# Engineering a nanobody against S-adenosylmethionine decarboxylase proenzyme

Target, S-adenosylmethionine decarboxylase proenzyme: MGIHIIAEFLGVSPEKISKVEKLREILDRVVAKSNLHVISSSFHQFEPYGVSAVYLLSESHLSIHTWPEHSYAALDIFTCGKNGPAFKAFKLLVEELQPKTVKKKVIRREFLERKSGN

Starting nanobody, numbered sequentially: QVQLQESGGGLVQPGGSLRLSCAASGFNFNEGSMSWVRQAPGEGREWVSSIFLREGIAYYADSVKGRFTIARDNVKNTLYLLMDSLKSDDTAVYYCAKPGPELRRPGSFAYWGQGTQVTVSS

Here is the predicted structure of the unmutated complex.
């Protein structure tokens, strides 16, 4: 079973999300404190600002895409385990990025078939 | 309706200075970002500098860092580019630009002024 968190961070300061150097520092702290094991990561610096970042984890992935011009970050965290690293990583990201508003959706990922189409 | 109008370009000698202005209207001049972009003859557009209007945080292309300063005046709704130590390579049409409301590639611009010519020549 896996936990997939999709979130919108609204009202994030552009200072925190404009450049790879700053965002990498934040994300490395979050992943380390969440006890997530990083296999690799990739960062892209948009000109003049904005970052796309993906961490490939032993437990799946974490990604973030930023639009500093809209004070906005789009977040995607997928990890194995019921009550595990995804929620912790999400909480730490909220603390680090201090968005004014957070919209999130939590999806459970299962391989078992369900008879109802919900 | 967003409108942008540049002014202040002209002919200047190498090592000289100019101040460009961009009069802006049709949006809240305390939100988002604005940028200067230049285009030399026969070349593509080159980003020069951006400022986040609320926070006052500014970024510069490496080619102009230390020589150019971006600033804004929220009372006059005007963006500035203060250009010092001008070189012949700075010769271009200078545009002010603003992102649109839709999510596109980060740092994309939807609104542009008509541009002002800067010529650096001895």

All structures and outcomes here were computed, and none was measured in an assay.

## Step 1: Glu55Ser + Leu103Pro

Binder Glu55 rested against target Pro14, and binder Leu103 against target Trp67, His70 and Tyr72. For the Glu55Ser + Leu103Pro variant, the predicted strength of binding shrank, so the starting design remained the parent. Neither replacement held a steady contact, suggesting that both were too short.

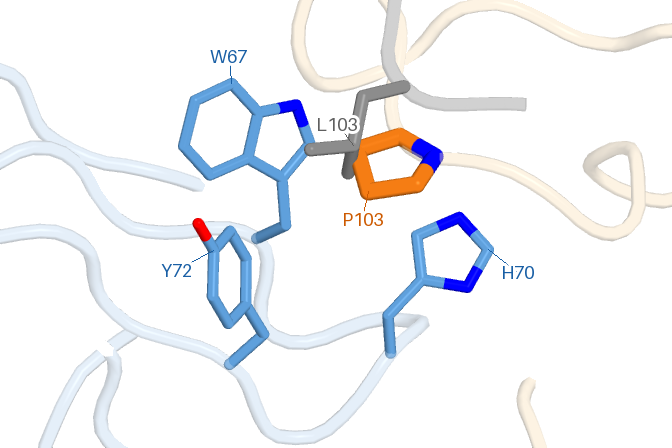
Leu103Pro near target Trp67, His70 and Tyr72, with the old side chain gray, the new one orange and target residues blue. Only one of the repeated predictions is pictured each time, with dashes for its possible hydrogen bonds; the text counts only contacts that most of the models share.

## Step 2: Tyr59Phe + Ser108Thr

In the binder's CDR2 loop, Tyr59 touched target Ser18 and Lys19; in CDR3, Ser108 grazed target Glu69. In silico, the variant's affinity improved, and it became the parent.

The pose shifted. Binder Phe59 lay along target residues Gly11 to Pro14, and the binder's Thr108 backbone hydrogen-bonded to target Glu69. Target Tyr49 exchanged its hydrogen bond with binder Ser33 for one with the binder's Arg45 backbone. Either mutation could have been responsible.

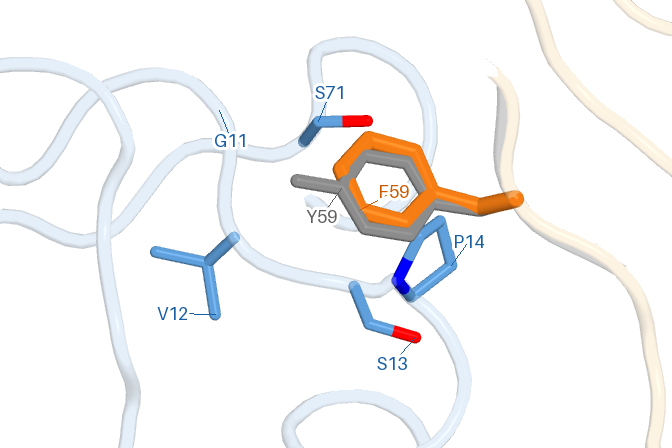
Tyr59Phe near target Gly11 to Pro14, with the old binder laid onto the new pose.

## Step 3: Glu102Arg + Leu103Pro

Binder Glu102 skimmed target His70, part of the aromatic patch beside binder Leu103. The predicted outcome was a binder likely looser than the parent, which was kept. Binder Arg102 remained peripheral, while Pro103 lost target His70. Reduced coverage of the patch, or the charge reversal, may have been the cause.

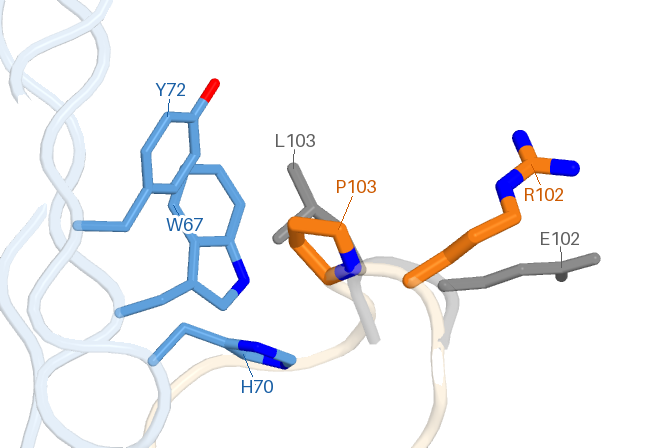
Glu102Arg + Leu103Pro near target Trp67, His70 and Tyr72.

## Step 4: Leu103Ile + Phe109Lys

Binder Leu103 covered the aromatic patch, and Phe109 leaned on target Glu69. In the prediction, this mutant looked like a large setback and was dropped. Binder Ile103 kept leucine's partners, but Lys109 found no steady contact despite its charge complementing the glutamate. Binder Arg45 and Gly107 also lost backbone hydrogen bonds to target Tyr49, so the phenyl ring may have braced the loop.

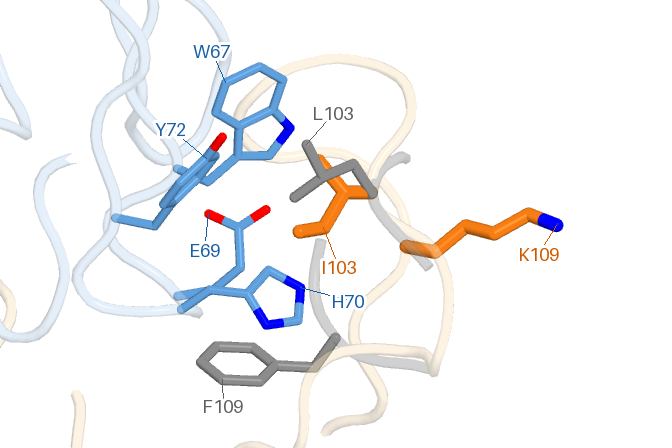
Leu103Ile + Phe109Lys near target Trp67, Glu69, His70 and Tyr72.

## Step 5: Phe52Gln + Leu103Val

Binder Phe52 contacted target Gly11 and Ser71, while binder Leu103 spanned the aromatic patch. For this variant, modelled binding strength shrank sharply, and the parent stayed. Binder Gln52 hydrogen-bonded to target Ser71, and binder Val103 reached only target Trp67. The polar bond apparently could not repay the lost hydrophobic surface.

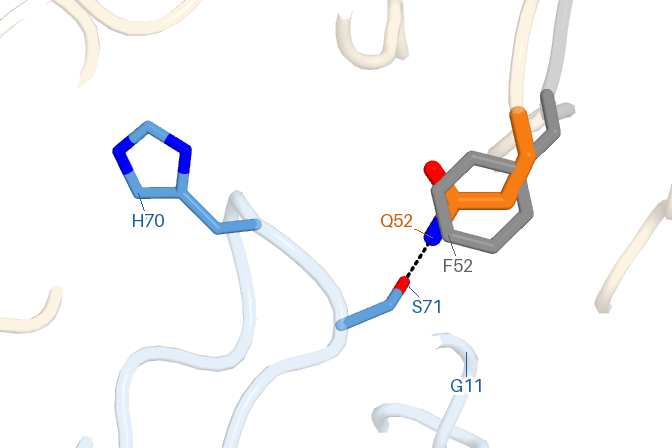
Phe52Gln near target Gly11, His70 and Ser71.

## Step 6: Ile57Thr + Arg105Phe

Binder Ile57 and Arg105 lay against target Lys100 and Phe46, respectively. Computed affinity declined steeply relative to the parent, which was retained. Both replacements kept those partners, so the contacts did not explain the loss.

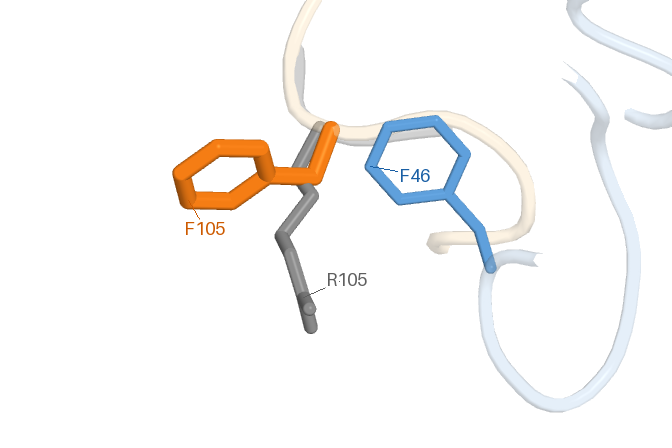
Arg105Phe beside target Phe46.

## Step 7: Arg105Tyr + Pro106Ala

Binder Arg105 and Pro106 shared target Phe46, and the proline also met target Trp67. The prediction was a much looser binder, and the pair was discarded. Binder Tyr105 left target Phe46; binder Ala106 kept proline's partners, but neighboring Arg104 lost its backbone hydrogen bond to target Trp67. Proline's rigidity may have helped shape this loop.

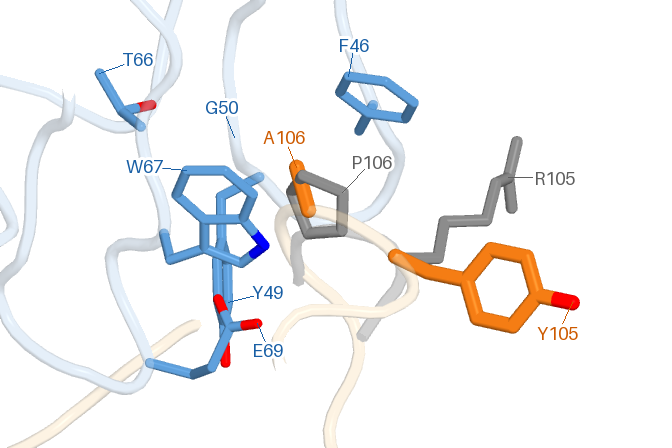
Arg105Tyr + Pro106Ala near target Phe46, Trp67 and Glu69.

## Step 8: Phe59Tyr + Pro106His

Binder Phe59 lined target Gly11 to Pro14, and binder Pro106 sat against target Phe46 and Trp67. As modelled, the mutant looked far worse, leaving the parent unchanged. Binder His106 added target His65 and a hydrogen bond to the target's Thr66 backbone, while binder Tyr59 lost target Gly11 and Val12. The additions apparently did not offset the disruption, which also broke binder Arg45's bond to target Tyr49.

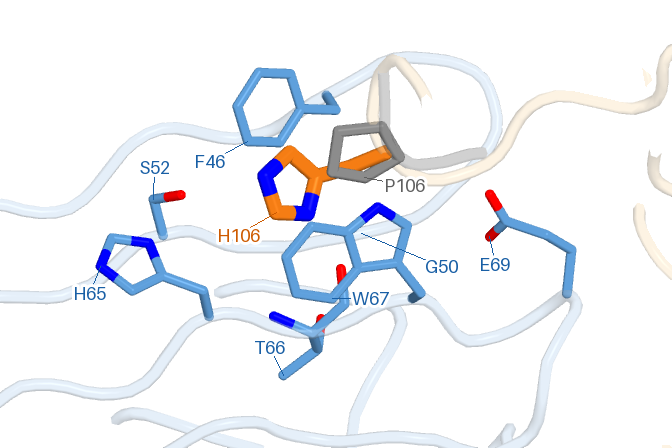
Pro106His near target Phe46, His65, Thr66 and Trp67.

## Step 9: Leu103Pro + Pro106His

Together, binder Leu103 and Pro106 covered target Phe46, Trp67, His70 and Tyr72. The variant's expected binding strength shrank greatly, and it was set aside. Binder Pro103 kept leucine's partners, and His106 made the same additions as before. The contacts offered no explanation, although relocating a proline could have strained the loop.

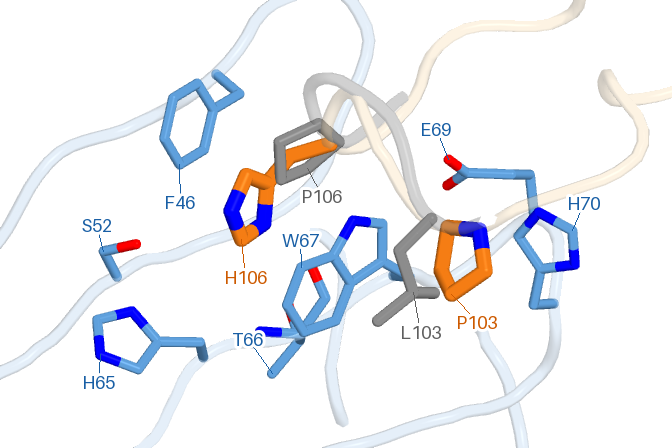
Leu103Pro + Pro106His near target Phe46, His65, Trp67 and His70.

## Step 10: Phe59Tyr + Glu102Tyr

Binder Phe59 still lined target Gly11 to Pro14, and binder Glu102 brushed target His70. In silico, affinity improved, and this variant became the parent.

The pose shifted, returning binder Tyr59 to target Ser18 and Lys19 and restoring binder Ser33's hydrogen bond to target Tyr49. Binder Tyr102 made only glancing contact. Removing a negative charge near target Glu69 may have helped, but neither mutation was tested alone.

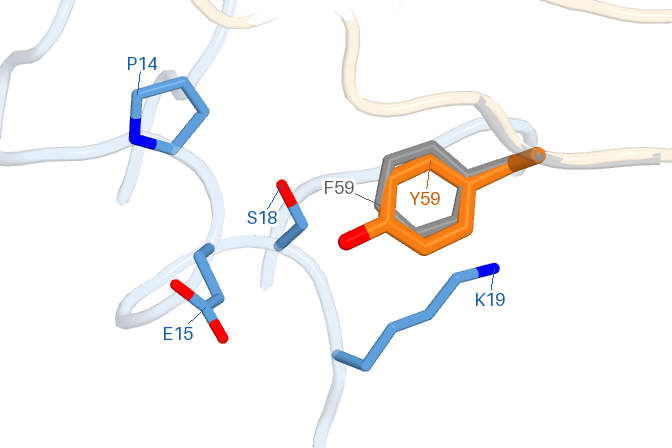
Phe59Tyr near target Pro14, Glu15, Ser18 and Lys19, with the old binder laid onto the new pose.

## Step 11: Phe52Arg + Leu103Phe

Binder Phe52 now touched target Pro14, Tyr49 and Pro68; binder Leu103 touched target Trp67 and Tyr72. The predicted outcome was far looser binding, so the parent stayed. In a shifted pose, binder Phe103 kept leucine's partners, but Arg52 met only target Gly11. A charged side chain probably suited the phenyl ring's nonpolar surroundings poorly.

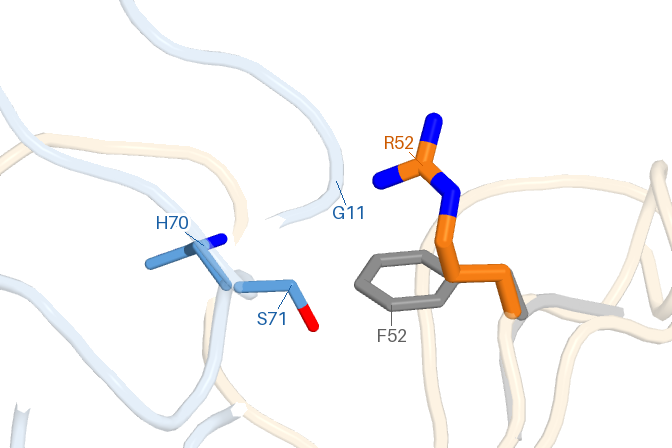
Phe52Arg near target Gly11, His70 and Ser71, with the old binder laid onto the new pose.

## Step 12: Ile57Trp + Arg104Gly

Binder Ile57 touched target Glu15, and the binder's Arg104 backbone hydrogen-bonded to target Trp67. In the prediction, this mutant looked like an improvement, and it became the parent.

The pose shifted again, laying binder Trp57 across target Gly11, Lys100 and Thr101. The binder's framework Trp47 gained target Pro14 and Glu15 and a backbone hydrogen bond to target Tyr49. Binder Gly104 preserved arginine's bond, which required no side chain. The broad indole, glycine's flexibility or both may have favored this arrangement.

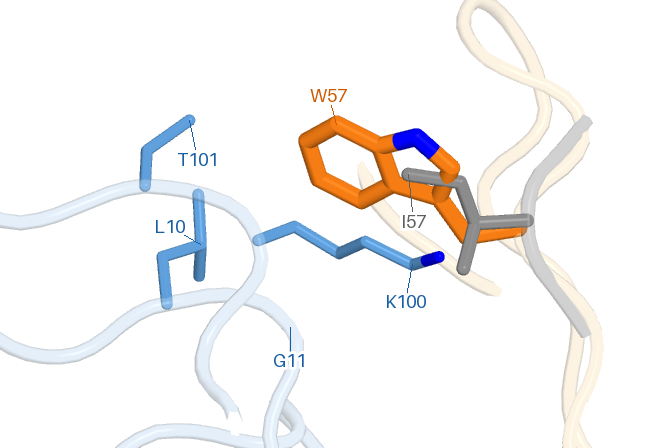
Ile57Trp near target Gly11, Lys100 and Thr101, with the old binder laid onto the new pose.

## Step 13: Phe52Pro + Thr108Glu

Binder Phe52 nestled against target Leu10, Gly11 and Ser71, while binder Thr108 scarcely reached target Glu69. Predicted binding strength shrank markedly, and the variant was dropped. Binder Pro52 had no steady contact, and Trp57 lost target Gly11 and Thr101, suggesting a distorted CDR2. Binder Glu108 gained a backbone hydrogen bond to target Glu69 but may also have repelled it.

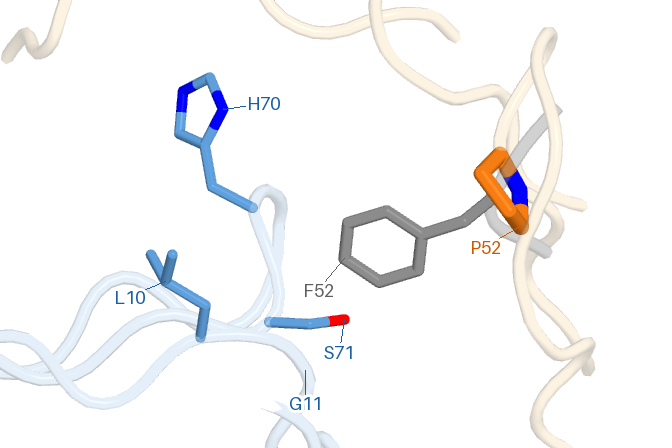
Phe52Pro near target Leu10, Gly11 and Ser71.

## Step 14: Pro99Ala + Arg105Gly

Binder Pro99 contacted target Glu69 and His70; binder Arg105 touched target Phe46 and hydrogen-bonded to the target's Glu47 backbone. Computed affinity fell far below that of the parent, which was kept. Binder Ala99 retained its partners, whereas Gly105 lost both of arginine's interactions. That loss, perhaps with a floppier CDR3, plausibly explained the decline.

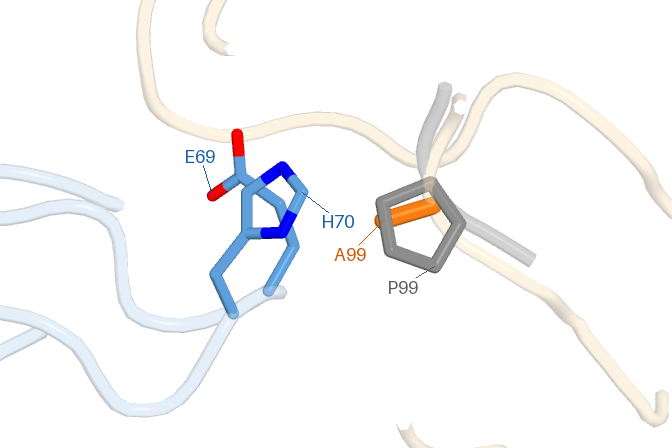
Pro99Ala near target Glu69 and His70.

## Step 15: Phe52Tyr + Pro99Thr

Binder Phe52 met target Leu10, Gly11 and Ser71, and binder Pro99 met target Glu69 and His70. The variant was predicted to be much looser and was discarded. Binder Tyr52 hydrogen-bonded to the target's His70 backbone but lost target Leu10, while binder Thr99 kept proline's partners. The hydroxyl may have displaced the ring, or the loop may have needed proline's stiffness.

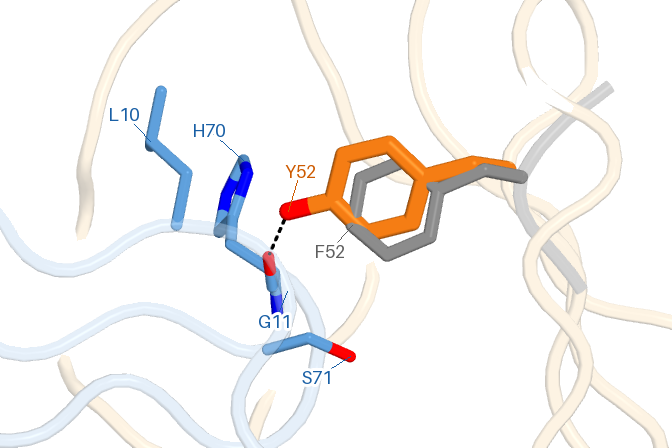
Phe52Tyr near target Leu10, Gly11, His70 and Ser71.

## Step 16: Tyr59Thr + Pro106Tyr

Binder Tyr59 lay on target Gly11, Ser13 and Pro14, hydrogen-bonding to the glycine's backbone; binder Pro106 met target Phe46 and Trp67. As modelled, the mutant looked like a setback and was not kept. Both replacements only grazed the target, suggesting that threonine was too short and tyrosine too bulky.

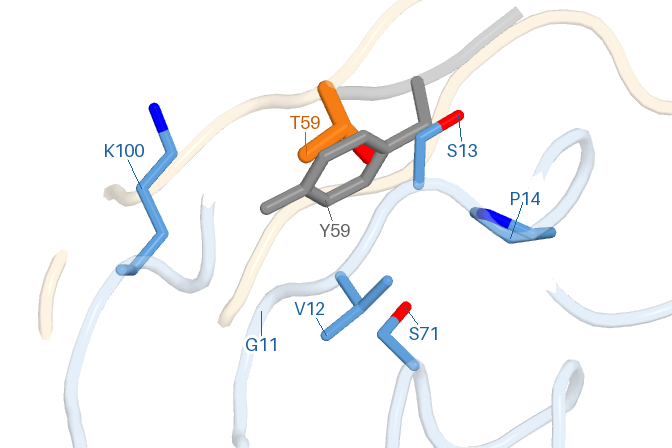
Tyr59Thr near target Gly11, Pro14 and Lys100.

## What this target wants from a binder

The best design came from step 12 and carried Ile57Trp + Glu102Tyr + Arg104Gly + Ser108Thr. Its predicted binding was far better than the starting design's, with a confidently modelled interface.

Final sequence: QVQLQESGGGLVQPGGSLRLSCAASGFNFNEGSMSWVRQAPGEGREWVSSIFLREGWAYYADSVKGRFTIARDNVKNTLYLLMDSLKSDDTAVYYCAKPGPYLGRPGTFAYWGQGTQVTVSS

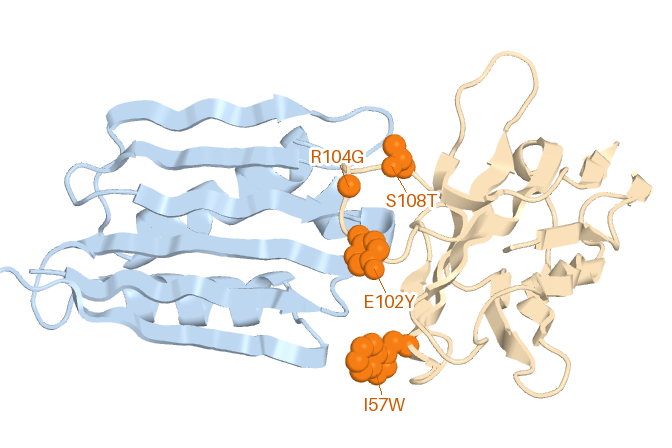
The final complex, with the target pale blue, the binder pale orange and side chains that differ from the start as orange spheres.

Because mutations came in pairs, preferences at single positions remained inferences. The predictions favored aromatic binder residues (Trp47, Phe52, Trp57 and Tyr59) around target Leu10 to Glu15, with phenylalanine also serving at binder position 59 in an earlier parent.

In CDR3, they favored Leu103 on the target's aromatic patch, long Arg105 and compact Pro106 against target Phe46, and binder Pro99 and Phe109 beside target Glu69. Binder Gly104 and Gly107 bonded through their backbones. The predictions argued against replacing binder Phe52 or Leu103, removing either CDR3 proline, or giving up binder Arg105 or Phe109, even where a new hydrogen bond appeared.